# Substitutions in a minibinder against UPF0235 protein I1E95_04230

The target is UPF0235 protein I1E95_04230, from Synechococcales.

Target sequence: MTASESIALWIQPRSRRNEVVGLRDDAVVIRLTAQPVEGAANEALQRFIAERLGVAASRVALVRGQSSRRKWIAVEGFSVDEVRCALLGLRGRQK

Starting minibinder sequence: SRESELFFLFLKEVAKYFNALENAKSREEVKKAAEDFEKWYASAVKKFKGKTLEIVKGDRKELLAFVEERLRELQ

In silico complex, binder last:
Amino acid sequence: MTASESIALWIQPRSRRNEVVGLRDDAVVIRLTAQPVEGAANEALQRFIAERLGVAASRVALVRGQSSRRKWIAVEGFSVDEVRCALLGLRGRQK
Amino acid sequence: SRESELFFLFLKEVAKYFNALENAKSREEVKKAAEDFEKWYASAVKKFKGKTLEIVKGDRKELLAFVEERLRELQ
Repeated sequence: MTASESIALWIQPRSRRNEVVGLRDDAVVIRLTAQPVEGAANEALQRFIAERLGVAASRVALVRGQSSRRKWIAVEGFSVDEVRCALLGLRGRQK
Repeated sequence: SRESELFFLFLKEVAKYFNALENAKSREEVKKAAEDFEKWYASAVKKFKGKTLEIVKGDRKELLAFVEERLRELQ
């Protein structure tokens, strides 16, 4: 099977705060405060990811799912596993 | 690295095609986007080798699968 460098996300807009919730069917669940207006939510997602990883927003690409709650993103210079671990706050990244 | 930068630019372009497919309102629009993608891809793929080439080929397969999905929806 051919590998992909994009990570699957489930987006929950109109939330009380921007946060990573956990996993759902191998996708990272992210809550965003942004309204479900396509451009606003997508831009908010890109900023949230960029801030979480410590990179410029231009290094985050929304590869698929522009108008869907299921989205795939890639971060320049990061593998899928690196992005997933950073989003989930896994061992060694905070401690 | 130069290869990492090229791959990211490749993904940004692939994203434009995914978006065009998402927004397509007819089978003709889907076919147009797929044709445009394949024409662009034929040149773009030549920039990659090794593991990155395998990943790039996978991205193509995912996009073509989405083309088929959209055609089924618009029929």

All structures and outcomes here come from computational prediction, not from measurement.

## Step 1: L11M

Binder L11, on helix 1, only grazes target A74. Methionine is predicted to weaken binding, so the starting design remains the incumbent. The variant cannot be placed reliably on the target. A longer, more flexible side chain may fit less well than branched leucine.

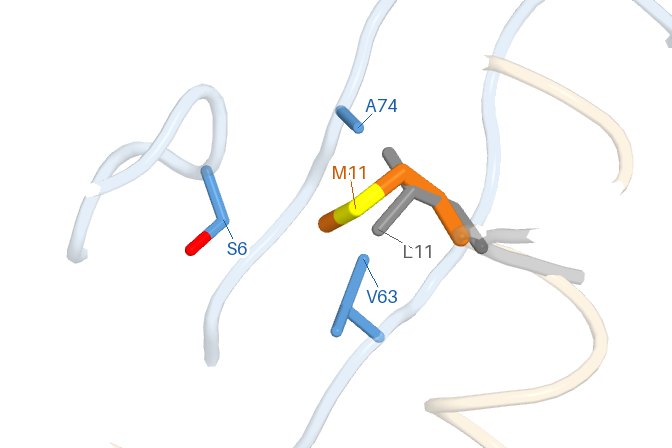
L11M near target S6, V63 and A74, with the old side chain gray, the new one orange and target residues blue. Dashes in these pictures mark polar contacts in a single prediction; the description keeps to bonds found in a majority of the models.

## Step 2: F8W

Binder F8, on helix 1, rests against target R59, V60, A61, V75 and E76. Tryptophan is expected to hurt and is not kept. No dependable binding mode emerges, perhaps because the larger indole outgrows a site that accommodates a phenyl ring.

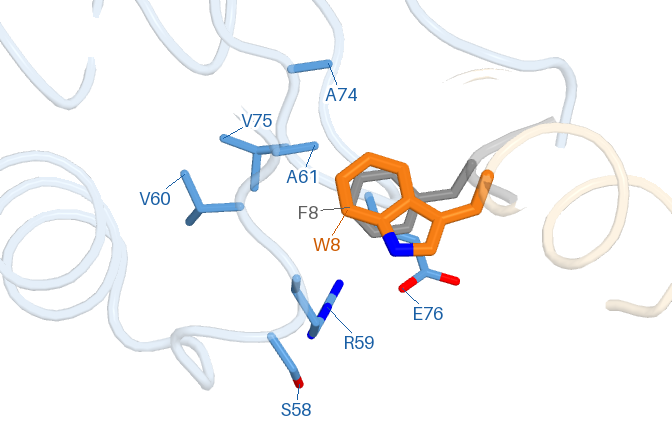
F8W with target S58 to A61 and A74 to E76.

## Step 3: G58M

Binder G58, on helix 3, makes marginal contact with target T2. Methionine leaves predicted binding about the same, and the incumbent stands. Binder M58 reaches target A3 and binder E62 meets target M1, but contacts with a possibly mobile chain end may be worth little.

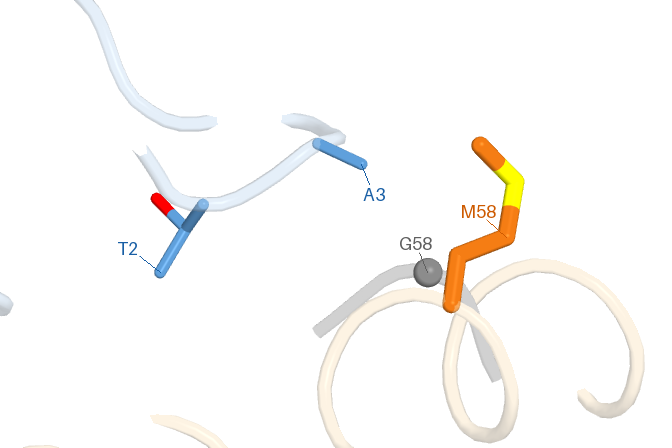
G58M beside target T2 and A3.

## Step 4: E62D

Binder E62, on helix 3, forms a salt bridge with target R64. Shortening it to aspartate is predicted to weaken binding, so glutamate stays. The variant's placement is uncertain; the same charge on a shorter arm may fall short of the arginine.

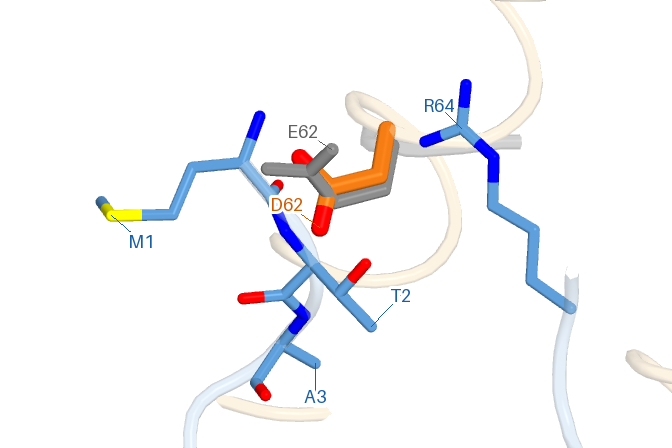
E62D with target M1, T2, A3 and R64.

## Step 5: E22D

Binder E22, on helix 1, lies against a target loop, hydrogen-bonding to the backbone of G65, Q66 and S67 and to the S67 side chain. Aspartate is expected to hurt badly and is dropped. The model settles on no trustworthy complex. Hydrogen bonds depend on distance and angle, so removing one methylene could disrupt several at once.

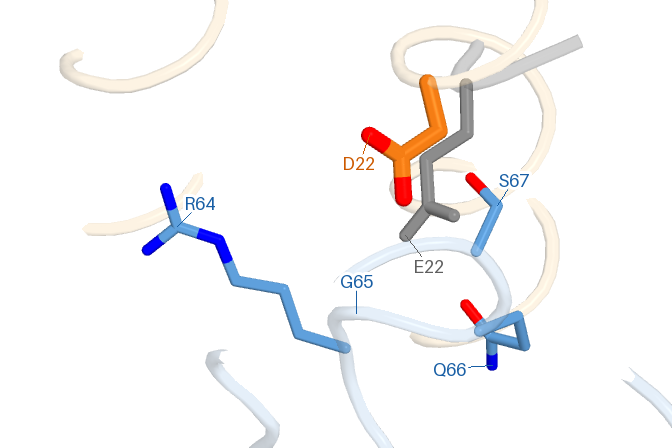
E22D beside target R64, G65, Q66 and S67.

## Step 6: D59V

Binder D59, on helix 3, just brushes target S4. Valine is predicted to strengthen binding greatly, and this variant becomes the incumbent. Binder V59 has no consistent target contact, though binder E62 now touches target T2. These contacts do not explain so large a gain. One possibility is relief from an acidic group near target E5.

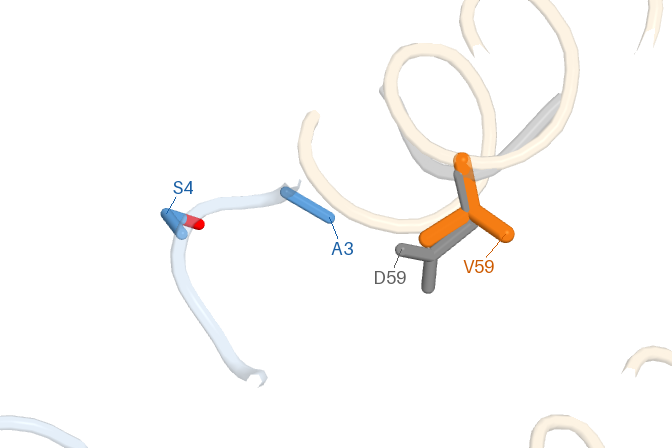
D59V near target A3 and S4.

## Step 7: S4T

Binder S4, on helix 1, skims target E76 and G77. Threonine makes no appreciable difference to predicted binding and is not adopted. Its contacts are equally faint, suggesting that the added methyl has little to rest on. Binder E5 no longer sits close to target E76, without evident benefit.

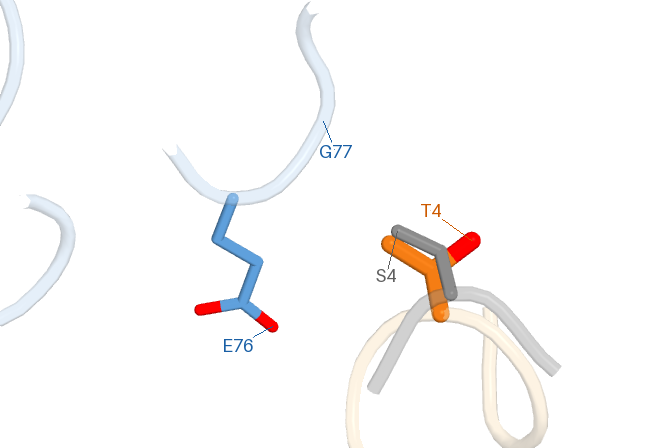
Binder S4T near target E76 and G77.

## Step 8: A15G

Binder A15, on helix 1, sits against V63 in a target strand. Glycine is expected to hurt, so alanine stays. Binder G15 scarcely reaches target L62 and V63; binder F18 loses target V63, while binder K12 gains target A61. Removing the methyl probably leaves a gap and may loosen the helix.

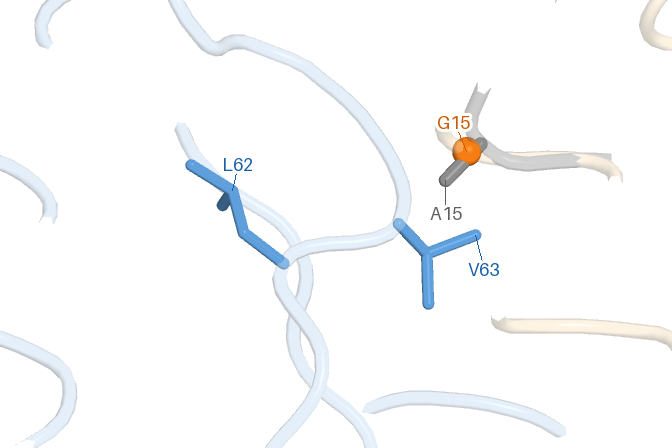
A15G beside target L62 and V63.

## Step 9: L11H

In the incumbent, binder L11 lightly touches target V63 and A74. Histidine is predicted to weaken binding sharply and is discarded. No reliable pose results, and leucine's sparse contacts do not account for the loss. Taken with L11M, this suggests that shape matters here and that a polar ring among nonpolar neighbours adds a further cost.

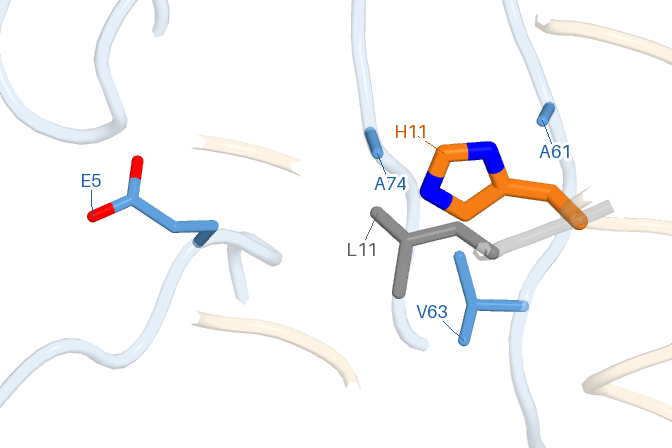
L11H with target E5, A61, V63 and A74.

## Step 10: A15I

Isoleucine replaces binder A15, whose methyl meets target V63. The substitution is expected to hurt severely, and the incumbent holds. The binding mode becomes uncertain. A bulky, beta-branched side chain probably cannot fit between the binder helix and the target strand.

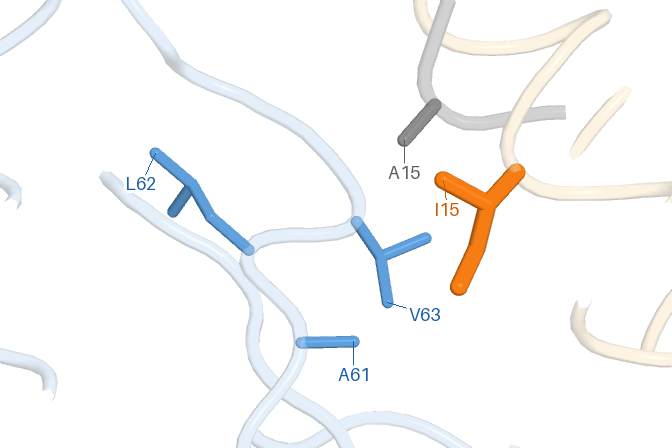
A15I beside target A61, L62 and V63.

## Step 11: A15L

Binder A15, against target V63, now becomes leucine. A large loss of binding is predicted, so alanine is retained. Again there is no credible placement. Leucine is comfortable in helices, which makes crowding the likelier cause: glycine seems too small for this space, and isoleucine and leucine too large.

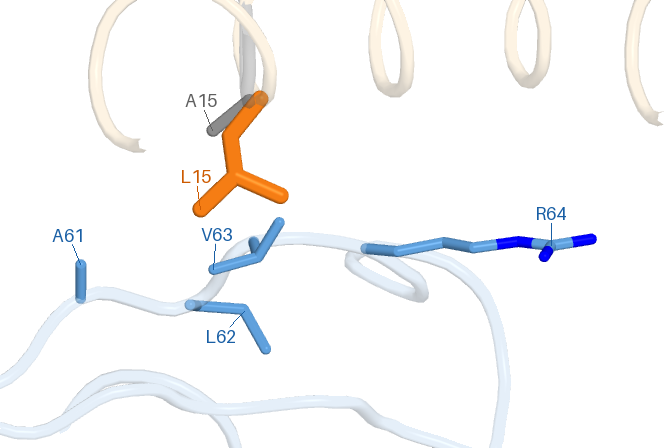
A15L laid onto the earlier design's pose, with target A61 to R64.

## Step 12: E5R

Binder E5, on helix 1, lies close to target E76, which is also negatively charged. Arginine is expected to help, and it joins D59V in the incumbent. Binder R5 forms a salt bridge with target E76, and binder E62 gains contact with target M1. Turning repulsion into attraction is the likely benefit, since merely separating the two acids in step 7 brings no gain.

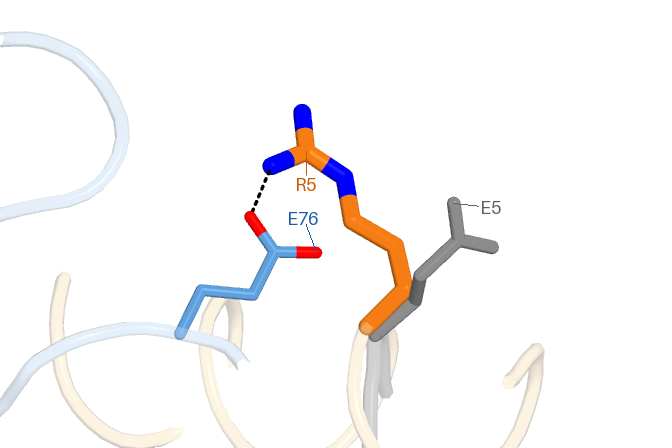
Binder E5R beside target E76.

## Step 13: F18Q

Binder F18, on helix 1, presses against target M1, V63 and R64. Glutamine is predicted to weaken binding greatly and is set aside. The complex cannot be modelled with confidence. A flexible polar amide is probably a poor replacement for the ring's broad nonpolar face.

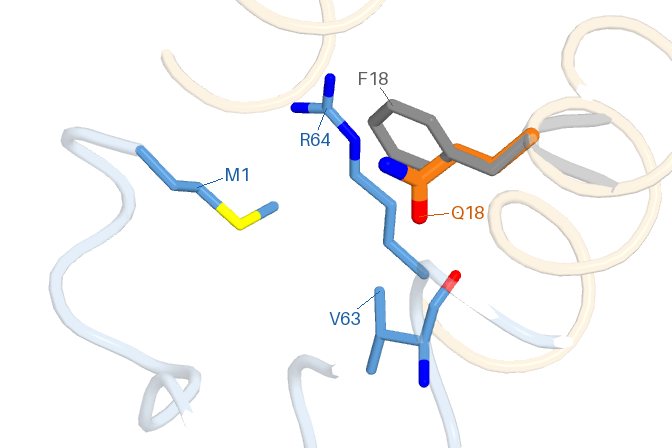
F18Q laid onto the earlier design's pose, with target M1, V63 and R64.

## Step 14: F18Y

Tyrosine adds a hydroxyl to binder F18, the ring contacting target M1, V63 and R64. Predicted binding is essentially unchanged, and phenylalanine stays. Binder Y18 keeps target V63 and R64, but both it and binder E62 lose target M1. Binder E22 loses its hydrogen bond to the target S67 backbone, and binder N23 its bond to the same serine. Preserving the aromatic contact appears to matter more than these details.

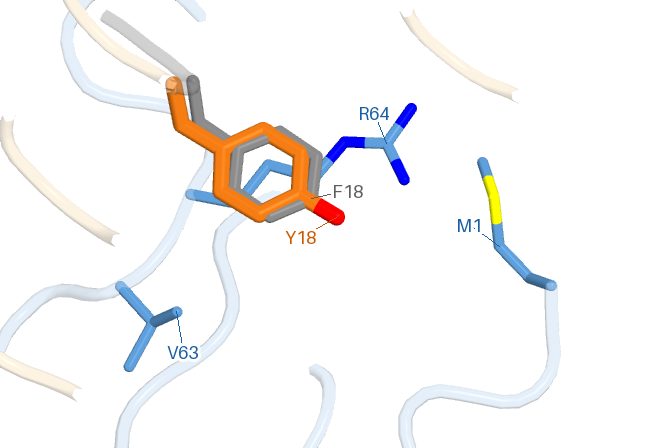
F18Y with target M1, V63 and R64.

## Step 15: F66E

Binder F66, on helix 3, leans on target R64. Glutamate is expected to hurt and is not carried forward. Binder E66 does form a salt bridge with that arginine, but binder F18 loses target V63, and binder N23 loses its hydrogen bond to target S67. The charge pair apparently does not repay the lost packing.

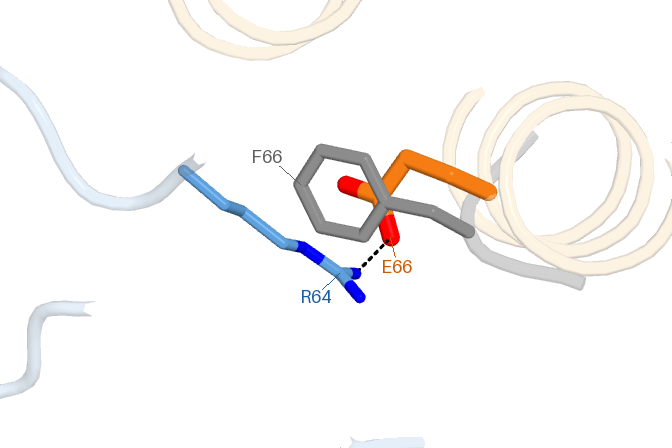
F66E beside target R64.

## Step 16: I55K

Binder I55, on helix 3, rests on target E5. Lysine is predicted to strengthen binding and enters the incumbent alongside D59V and E5R. Binder K55 still lies against target E5, and its positive charge plausibly suits that acid, although no salt bridge is seen.

Shifts elsewhere may contribute. Binder E22 gains a hydrogen bond to target S67 as binder N23 loses one, binder E69 gains a salt bridge with target R64, and binder E62 trades target M1 for target S4.

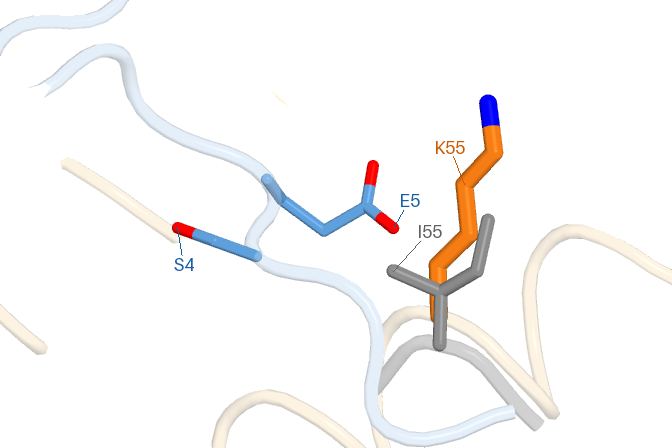
I55K near target S4 and E5.

## Step 17: K12Q

Binder K12, on helix 1, has only glancing contact with target S58 and A61. Glutamine is expected to neither help nor hurt, so lysine stays. The same light contacts persist, suggesting that the charge here contributes little.

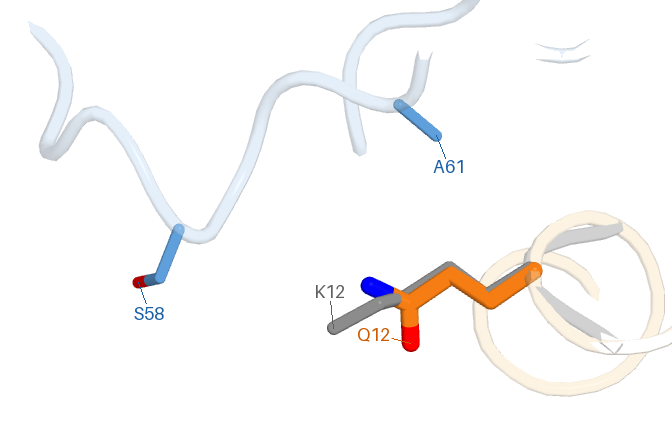
K12Q near target S58 and A61.

## The final design

The best design overall carries E5R, I55K and D59V. It is predicted to bind much more strongly than the start, and its interface is modelled with confidence.

Final sequence: SRESRLFFLFLKEVAKYFNALENAKSREEVKKAAEDFEKWYASAVKKFKGKTLEKVKGVRKELLAFVEERLRELQ

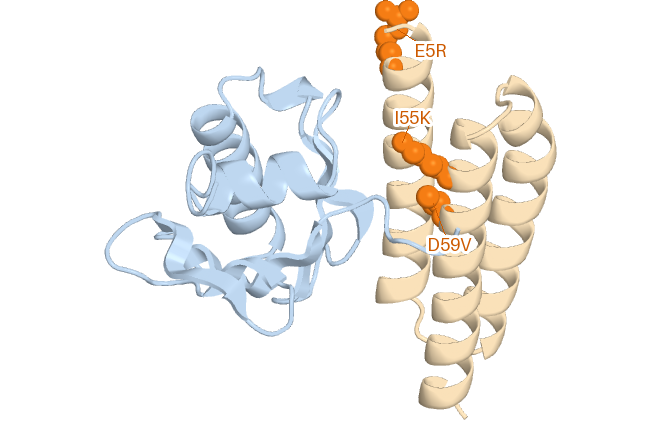
The whole final complex, with the target pale blue, the binder pale orange and the side chains changed by E5R, I55K and D59V as orange spheres.

## What this target wants from a binder

The predictions favor a closely fitted nonpolar face on binder helix 1. That means phenylalanine at position 8 against target S58 to A61, V75 and E76, leucine at 11, alanine at 15 against target V63, and phenylalanine or tyrosine at 18 over target V63 and R64. At binder position 22, they favor the full reach of glutamate for hydrogen bonds to the target G65 to S67 loop.

On binder helix 3, phenylalanine at 66 is preferred against target R64, which also pairs with binder E69. Glutamate is preferred to aspartate at binder position 62, although its partner in the final model is target S4.

Near the target's acids, the predictions favor positive or neutral side chains: binder R5 by target E76, and binder K55 and V59, which both touch target E5 in the final model.

They argue against enlarging binder F8, resizing A15, putting methionine or histidine at L11, shortening E22 or E62, and exchanging the rings of F18 or F66 for flexible polar chains. The substitutions tried at the lightly engaged binder positions 4, 12 and 58 offer no predicted gain.